# Design review: an antibody Fv against a PEGA domain-containing protein

The target, a PEGA domain-containing protein from Rhodospirillales: MKTRTLSLLALLALAACTYPTTTVRTVDTRPQLAFANASPTAVLLVNGVSMGPVSSFDGKNRTLQLDRGTHKVEVQDGGRLVFSQSVYLGDDMTKTITLPN

The starting Fv: VH: EVQLQESGPSLVKPSQTLSLTCSVTGDSITSYYWSWIRKFPGNKLEYMGYIYGEDSAVYHPSLKSRISITRDTSKNQHYLQLSSVTTEDTATYYCANSVNNYWGEGTLVTVSA VL: DIVLTQSPATLSVTPGDSVSLSCRASQSVFLFLHWYQQKSHESPRLLIKYGSTLASGIPSRFSGSGSGTDFTLSINSVETEDFGMYFCQQTLRTVQTFGGGTKLEIK

Predicted starting complex, target first:
Amino acid sequence: MKTRTLSLLALLALAACTYPTTTVRTVDTRPQLAFANASPTAVLLVNGVSMGPVSSFDGKNRTLQLDRGTHKVEVQDGGRLVFSQSVYLGDDMTKTITLPN
Amino acid sequence: EVQLQESGPSLVKPSQTLSLTCSVTGDSITSYYWSWIRKFPGNKLEYMGYIYGEDSAVYHPSLKSRISITRDTSKNQHYLQLSSVTTEDTATYYCANSVNNYWGEGTLVTVSA
Amino acid sequence: DIVLTQSPATLSVTPGDSVSLSCRASQSVFLFLHWYQQKSHESPRLLIKYGSTLASGIPSRFSGSGSGTDFTLSINSVETEDFGMYFCQQTLRTVQTFGGGTKLEIK
Repeated sequence: MKTRTLSLLALLALAACTYPTTTVRTVDTRPQLAFANASPTAVLLVNGVSMGPVSSFDGKNRTLQLDRGTHKVEVQDGGRLVFSQSVYLGDDMTKTITLPN
Repeated sequence: EVQLQESGPSLVKPSQTLSLTCSVTGDSITSYYWSWIRKFPGNKLEYMGYIYGEDSAVYHPSLKSRISITRDTSKNQHYLQLSSVTTEDTATYYCANSVNNYWGEGTLVTVSA
Repeated sequence: DIVLTQSPATLSVTPGDSVSLSCRASQSVFLFLHWYQQKSHESPRLLIKYGSTLASGIPSRFSGSGSGTDFTLSINSVETEDFGMYFCQQTLRTVQTFGGGTKLEIK
């Protein structure tokens, strides 16, 4: 019968038609971390992991992308620990830390 | 004028735990990371690990199951423990902050039955 | 792990010769490469820090060059007290590593 066939095709067509391919444009909103006044001999540790030279994360050429939340940020320079703080990073922010001389 | 001195046993039996103390004078240990480095017969150096911050430690992956580096800031000392030793752990052990040229005199530890 | 490859393994020279020792990193260590000397029965001694900076109290006949992956320690006019082991170390990455060493010996 036309009515049963139309109901089944209409349900399949509605599922197909009402299920658009959503191109979700996921902008990466994860926070960015940068540093000012970085010595060329300073090394960055985040949560105990070496991230490389702090001077690489100058906010102009490169930033360090991290997950939202609190991170232990430490800087070693010349065999010394010169900066150590727990730092909160929120989405869509770039935080710049000015290192002490 | 920072000075480091290793202390501990010079002979350890296989399967025992090697325990060494590094005593630091001339500055507070809280401003530095402190390392343990060993030299094997044959003149090979191995960076064993270091301690920094609030007792955070980083270890060589090959040692991670058997090594512990700790510190006591009130005594200005840091410590190495290496468990389940074998004759392959025979080495001269140094405590150090190498980039500041702070080295202990080194202590030879022999692992022998 | 960053592997540091030192070459040659042994270098036999006469005092007065000028020599170069190589350290090559398996990946860039930027300037975080240091050179040490260790003589028999002594603790290691820092010679060069950060690729090219002469450490305090080290004679000017020692010099360092390079960055990234290829580093050189040069000794201009080797003296008799210079014989011994030479090691490079990288301090960029967790875990830090040493090269296998170069033995500088009298010919």

## The site

The Fv was modelled across two stretches of strand and loop. VH faced target residues E74 to R80, including the G78–G79 turn, where the absence of side chains leaves the backbone accessible. VL covered target T41 to V43 and S50 to P53, and also reached G78.

Residues are numbered sequentially along each chain, and binder residues are marked VH or VL. The structures and binding effects described here may be plausible, but all were computed and none measured. Each mutant was built on the incumbent, the best design up to that point, and compared with it.

## The contacts with target R80, P53 and T41

The first mutant carried VH Y32Q, replacing a tyrosine that lay against target R80 and hydrogen-bonded to it. It scored far below the starting design. The glutamine kept no lasting contact, and the Fv settled in a different pose. The ring's broad face against the arginine had probably helped to orient the binder.

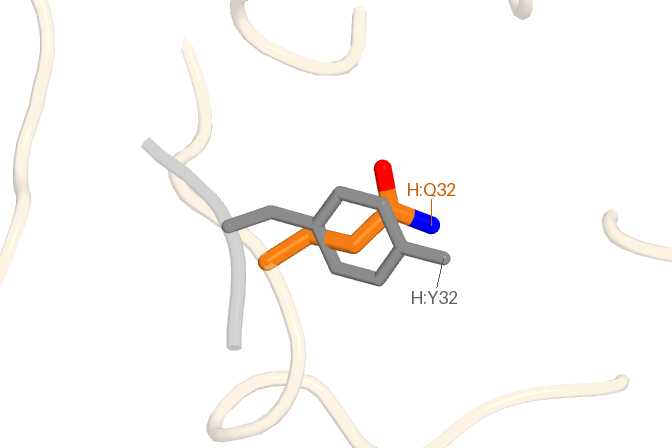
VH Y32Q, with the old binder laid onto the new pose, the old side chain gray and the new one orange; target residues, blue in close-ups, are too distant to be drawn here. Each close-up shows one of several predicted models, with close polar atoms joined by dashes; the text follows the consensus of the predictions, so the two can differ.

VH S56R was paired with VL L92F. The serine had only grazed target K72, while the leucine rested on target G52 and P53 and made a backbone hydrogen bond to S50. Together the swaps were predicted to weaken binding greatly, and the Fv could not be placed reliably. An arginine near a lysine might have been repelled, or the rigid ring might have been too bulky, but neither swap was tested alone.

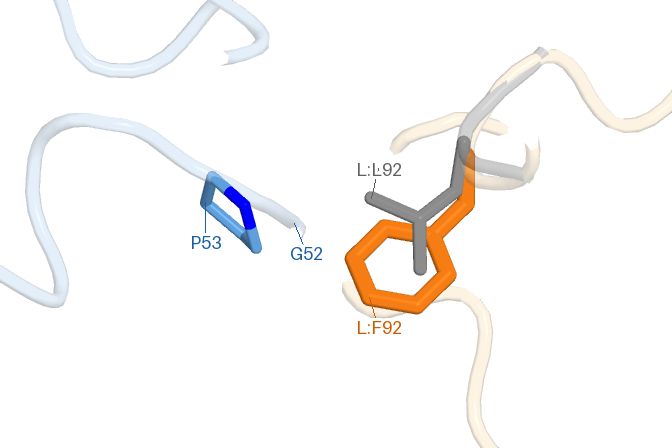
VL L92F beside target G52 and P53, with the mutant laid onto the earlier design's pose.

Next came VL F30V with VL Y50F. VL F30 had leaned on target P53, and VL Y50 had met T41 while hydrogen-bonding to the G78 backbone. This pair was computed to be highly unfavorable, leaving the starting design as the incumbent. No dependable pose emerged. Losing the tyrosine hydroxyl could have cost the bond to the turn, although reduced coverage of the proline may also have mattered.

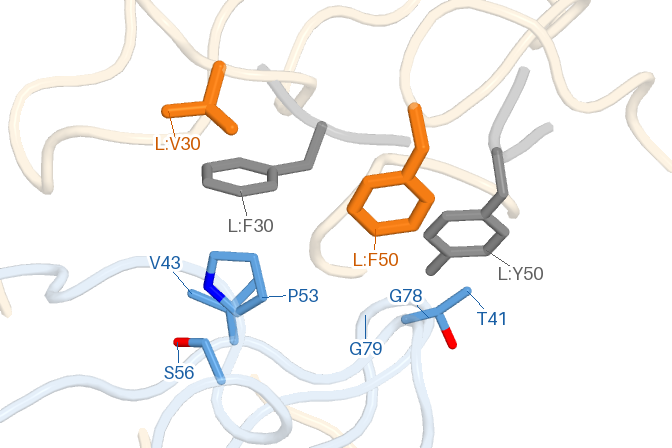
VL Y50F and VL F30V with target T41, V43, P53, S56, G78 and G79.

## The glycine turn and its neighbors

VH V99L lengthened a CDR-H3 side chain that had just reached target G78 and G79. The mutant was predicted to bind more tightly and became the incumbent. The leucine sat snugly against both glycines, suggesting that its extra carbon closed a gap over the exposed backbone.

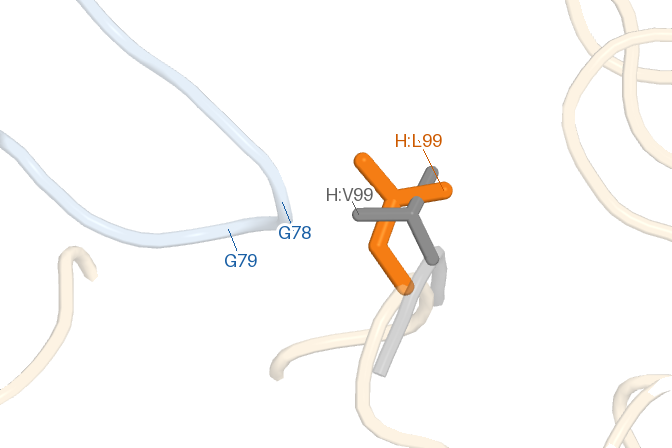
VH V99L at target G78 and G79.

VH S31R and VL R93S were then made together, at positions in marginal contact with target R80 and S50, respectively. The pair scored above the incumbent, and both swaps were carried forward. VL S93 remained marginal, while VH R31 brought a positive charge close to target R80, which would ordinarily be a liability. The contacts did not explain the gain, and neither swap could be credited separately.

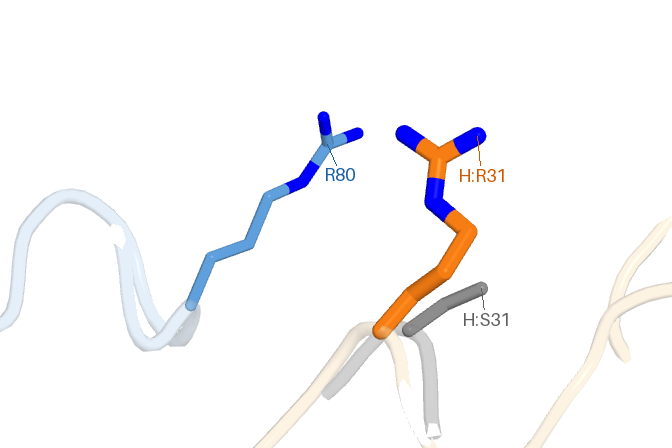
VH S31R near target R80.

## The CDR-H2 edge

VH E54S removed an acidic side chain that had no persistent contact with the target. The swap was predicted to weaken binding sharply and was dropped. The serine made no persistent contact either, so direct interactions offered no explanation. A longer-range attraction between the glutamate and a basic residue such as target K72 was one possibility.

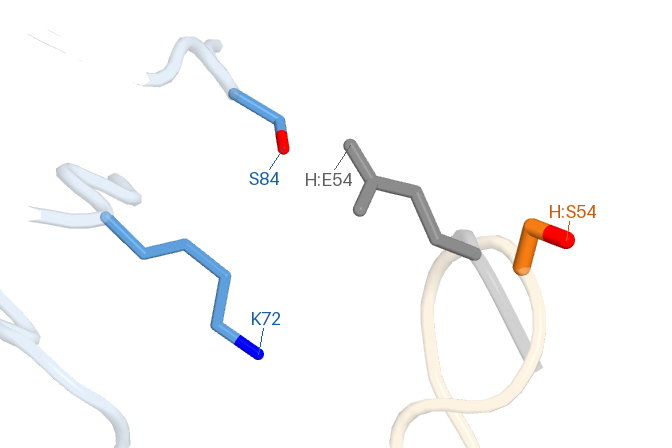
VH E54S with target K72 and S84.

The adjacent swap, VH G53N, replaced a glycine that likewise had no regular partner on the target. This mutant scored about level with the incumbent, which was retained. The asparagine brushed target K72 and E74, apparently finding room without adding a useful interaction.

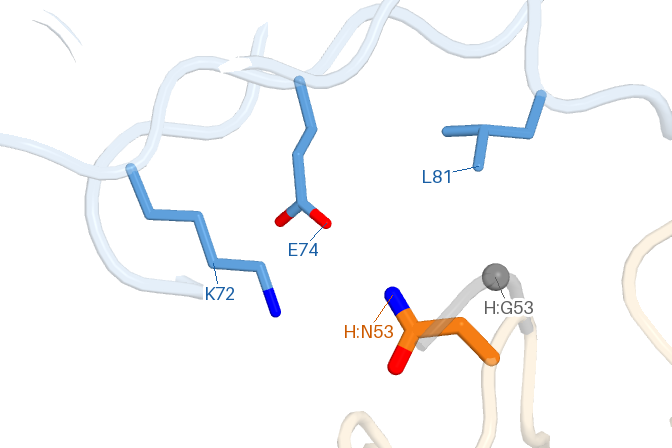
VH G53N with target K72, E74 and L81.

## The VH surface over target Q76 to L81

VH Y33F was combined with VH N100R. The tyrosine had rested on target Q76 and G79, with a main-chain hydrogen bond to the G79 backbone, and the asparagine had bonded to the G78 backbone. The combination was computed to be unfavorable.

VH F33 preserved the tyrosine's contacts. VH R100 kept the bond to target G78 but pressed against the like-charged R80, and VH L99 lost its close fit on target G79. Repulsion and a disturbed fit over the turn were both plausible causes.

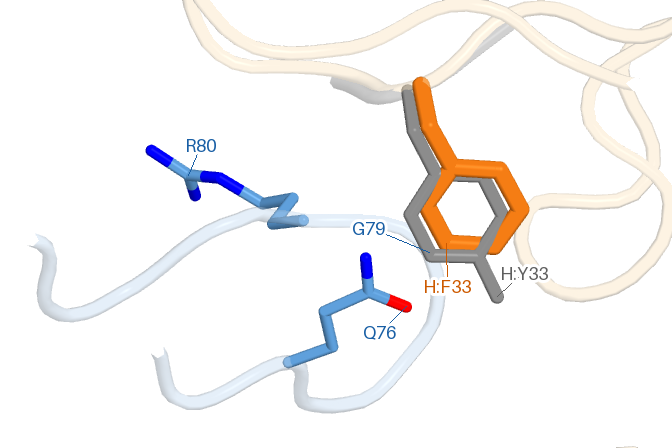
VH Y33F in the double mutant, with target Q76, G79 and R80.

VH Y33F was also made alone, removing only the hydroxyl from the ring over target Q76 and G79. The mutant was predicted to bind more weakly than the incumbent. Its ring additionally reached target R80 and L81, but VH L99 again slipped from G79. Across the interface, VL T94 exchanged its hydrogen bond to the target S50 backbone for contact with L45. These losses may have outweighed the broader ring contact.

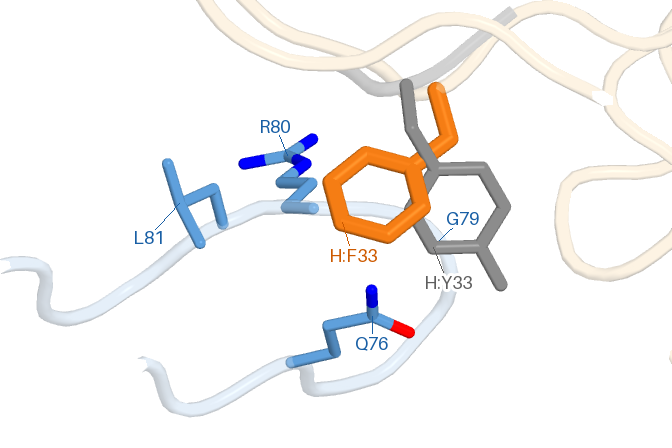
VH Y33F alone, with target Q76, G79, R80 and L81.

VH N100R on its own replaced the asparagine bonded to the target G78 backbone. It scored below the incumbent. Here the arginine lay against target G79 and the hydrogen bond was gone. With the double mutant, this suggested that a long cationic side chain suited the turn poorly: it either lost the bond or kept it while approaching target R80.

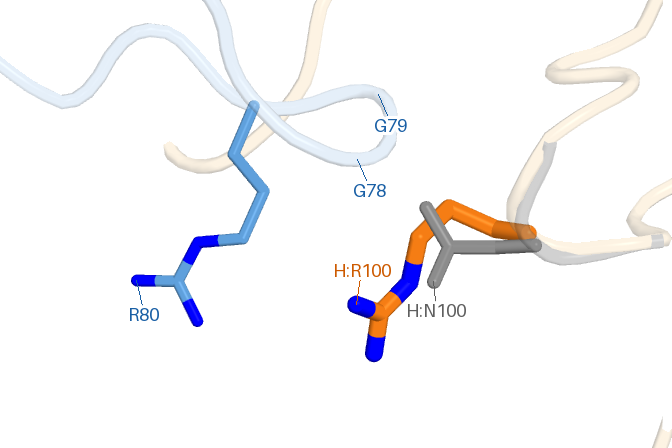
VH N100R with target G78, G79 and R80.

VH L99A shortened the side chain covering target G78 and G79 to a methyl group. Predicted binding was much weaker, and the model found no trustworthy placement for the Fv. The order at this position, leucine above valine and alanine far below leucine, was consistent with a need for enough nonpolar reach to cover the turn.

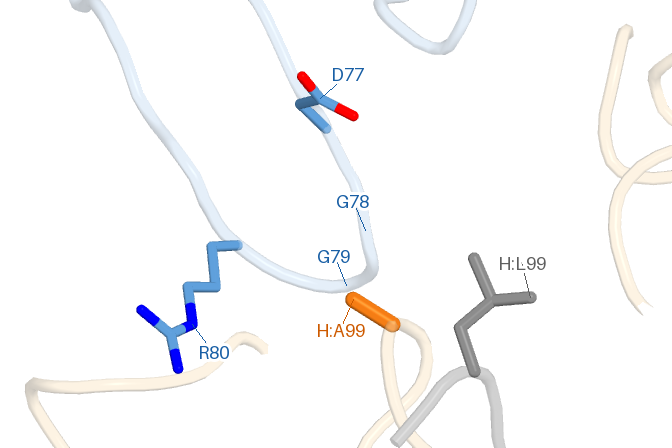
VH L99A with target D77, G78, G79 and R80, the mutant laid onto the earlier design's pose.

VH Y33Q put a flexible amide in place of the ring on target Q76 and G79. The swap was computed to be unfavorable, so the incumbent kept its tyrosine. The glutamine retained the old contacts, including the backbone bond, and added a hydrogen bond to target Q76 and contact with R80. However, VL T94 lost its bond to the target S50 backbone and instead lay against L45 and S50. As with the lone phenylalanine swap, a local gain seemed to have been paid for on the VL side.

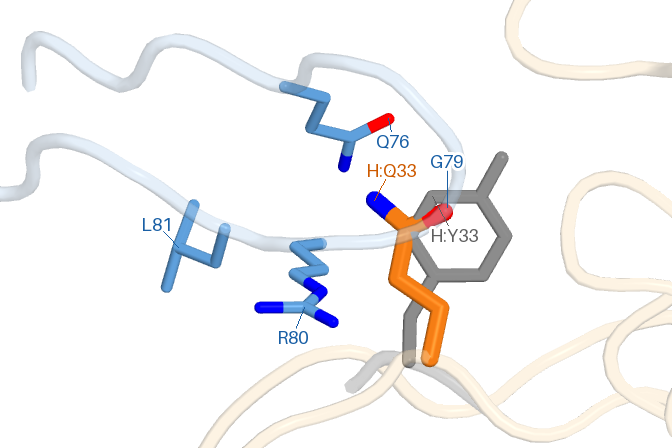
VH Y33Q with target Q76, G79, R80 and L81.

## Both chains around target L45 and S50

One mutant combined VH Y33F, VH S56N, VL F30D and VL L31I. In the incumbent, VH Y33 lay on target Q76 and G79, and VH S56 hydrogen-bonded to target K72. VL F30 rested on target P53, while VL L31 skimmed P40 and T41. The set was predicted to strengthen binding, and this mutant became the incumbent.

VH F33 now contacted target L45, Q76, G79, R80 and L81 and kept its backbone bond, while VH R31 gained a main-chain bond to the target L81 backbone. VH N56 gave up target K72 and only grazed E74. VL D30 still met target P53, and VL I31 stayed peripheral. Unlike in the lone VH Y33F mutant, VH L99 and VL T94 held their contacts. The accompanying swaps may have let the ring settle without disturbing them, but the gain could not be assigned to any one change.

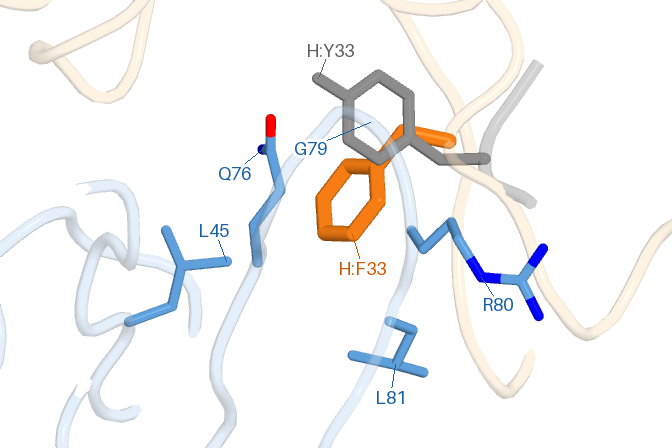
VH Y33F in the four-swap mutant, with target L45, Q76, G79, R80 and L81.

VL S93L enlarged a residue at the fringe of target S50. Predicted binding was essentially unchanged, and the serine was kept. The leucine made the same glancing contact, as arginine had earlier, which suggested that this side chain contributed little directly.

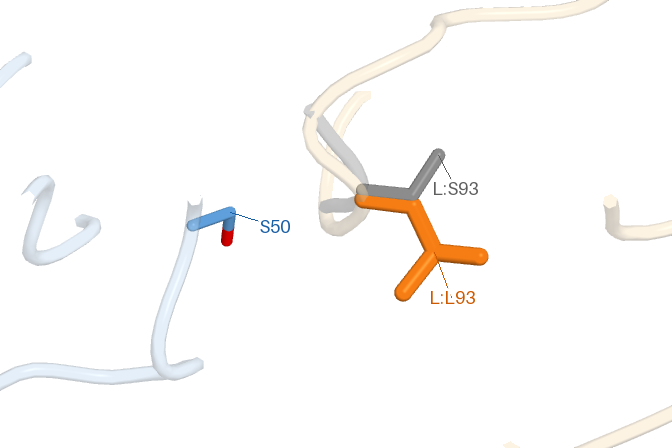
VL S93L beside target S50.

VH Y52R was made with VL T94Y. The VH tyrosine had lain against target L45, E74 and L81 and hydrogen-bonded to E74. The VL threonine had touched target V49 and bonded to the S50 backbone. The mutant scored far below the incumbent and yielded no reliable pose. Although arginine could in principle pair with target E74, it may have been a poor substitute for a ring against two leucines. The bulky VL tyrosine could equally have disrupted the threonine's bond.

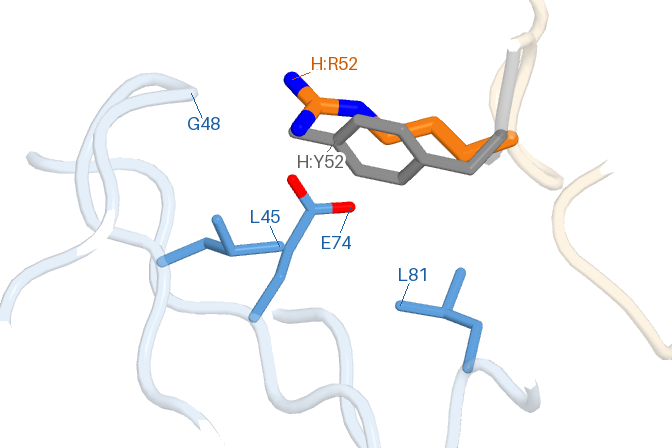
VH Y52R with target L45, G48, E74 and L81, the mutant laid onto the earlier design's pose.

## The whole interface

The best design overall was the incumbent produced by the four-swap mutant: VH: EVQLQESGPSLVKPSQTLSLTCSVTGDSITRYFWSWIRKFPGNKLEYMGYIYGEDNAVYHPSLKSRISITRDTSKNQHYLQLSSVTTEDTATYYCANSLNNYWGEGTLVTVSA VL: DIVLTQSPATLSVTPGDSVSLSCRASQSVDIFLHWYQQKSHESPRLLIKYGSTLASGIPSRFSGSGSGTDFTLSINSVETEDFGMYFCQQTLSTVQTFGGGTKLEIK

It carried VH S31R, Y33F, S56N and V99L, and VL F30D, L31I and R93S. It was predicted to bind far more tightly than the starting Fv, with a confidently modelled interface.

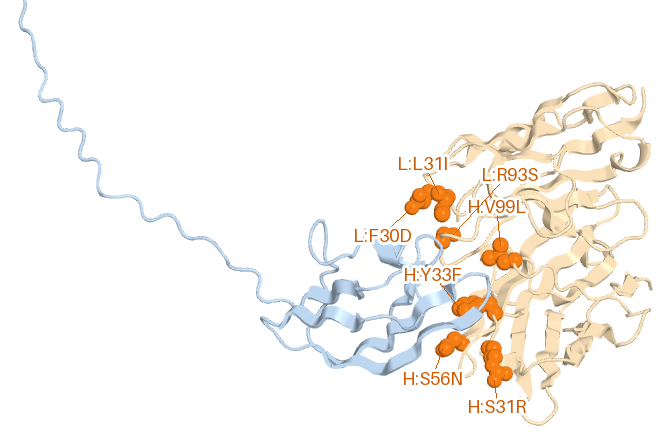
The final complex, with the target pale blue, the binder pale orange and side chains that differ from the start as orange spheres.

The predictions favored close coverage of the target's glycine turn, with leucine at VH 99 and hydrogen bonds to the turn's backbone from VH N97, VH N100 and VL Y50. They also favored aromatic rings at VH 32, 33 and 52, against target R80, Q76, L45 and L81. At VH 33, phenylalanine was preferred only within the four-swap set; otherwise tyrosine did better.

On the VL side, the best model kept VL F32 over target T41 to V43, VL L92 on target G52 and P53, and the small, polar VL T94 bonded to target S50, although none was tested alone. VH 53 and VL 93 tolerated the swaps tried.

The predictions argued against shrinking VH 99, putting arginine at VH 100 or glutamine at VH 32 or 33, and removing VH E54 despite its lack of direct contact. They also disfavored new contacts that came at the expense of existing hydrogen bonds to the target's backbone.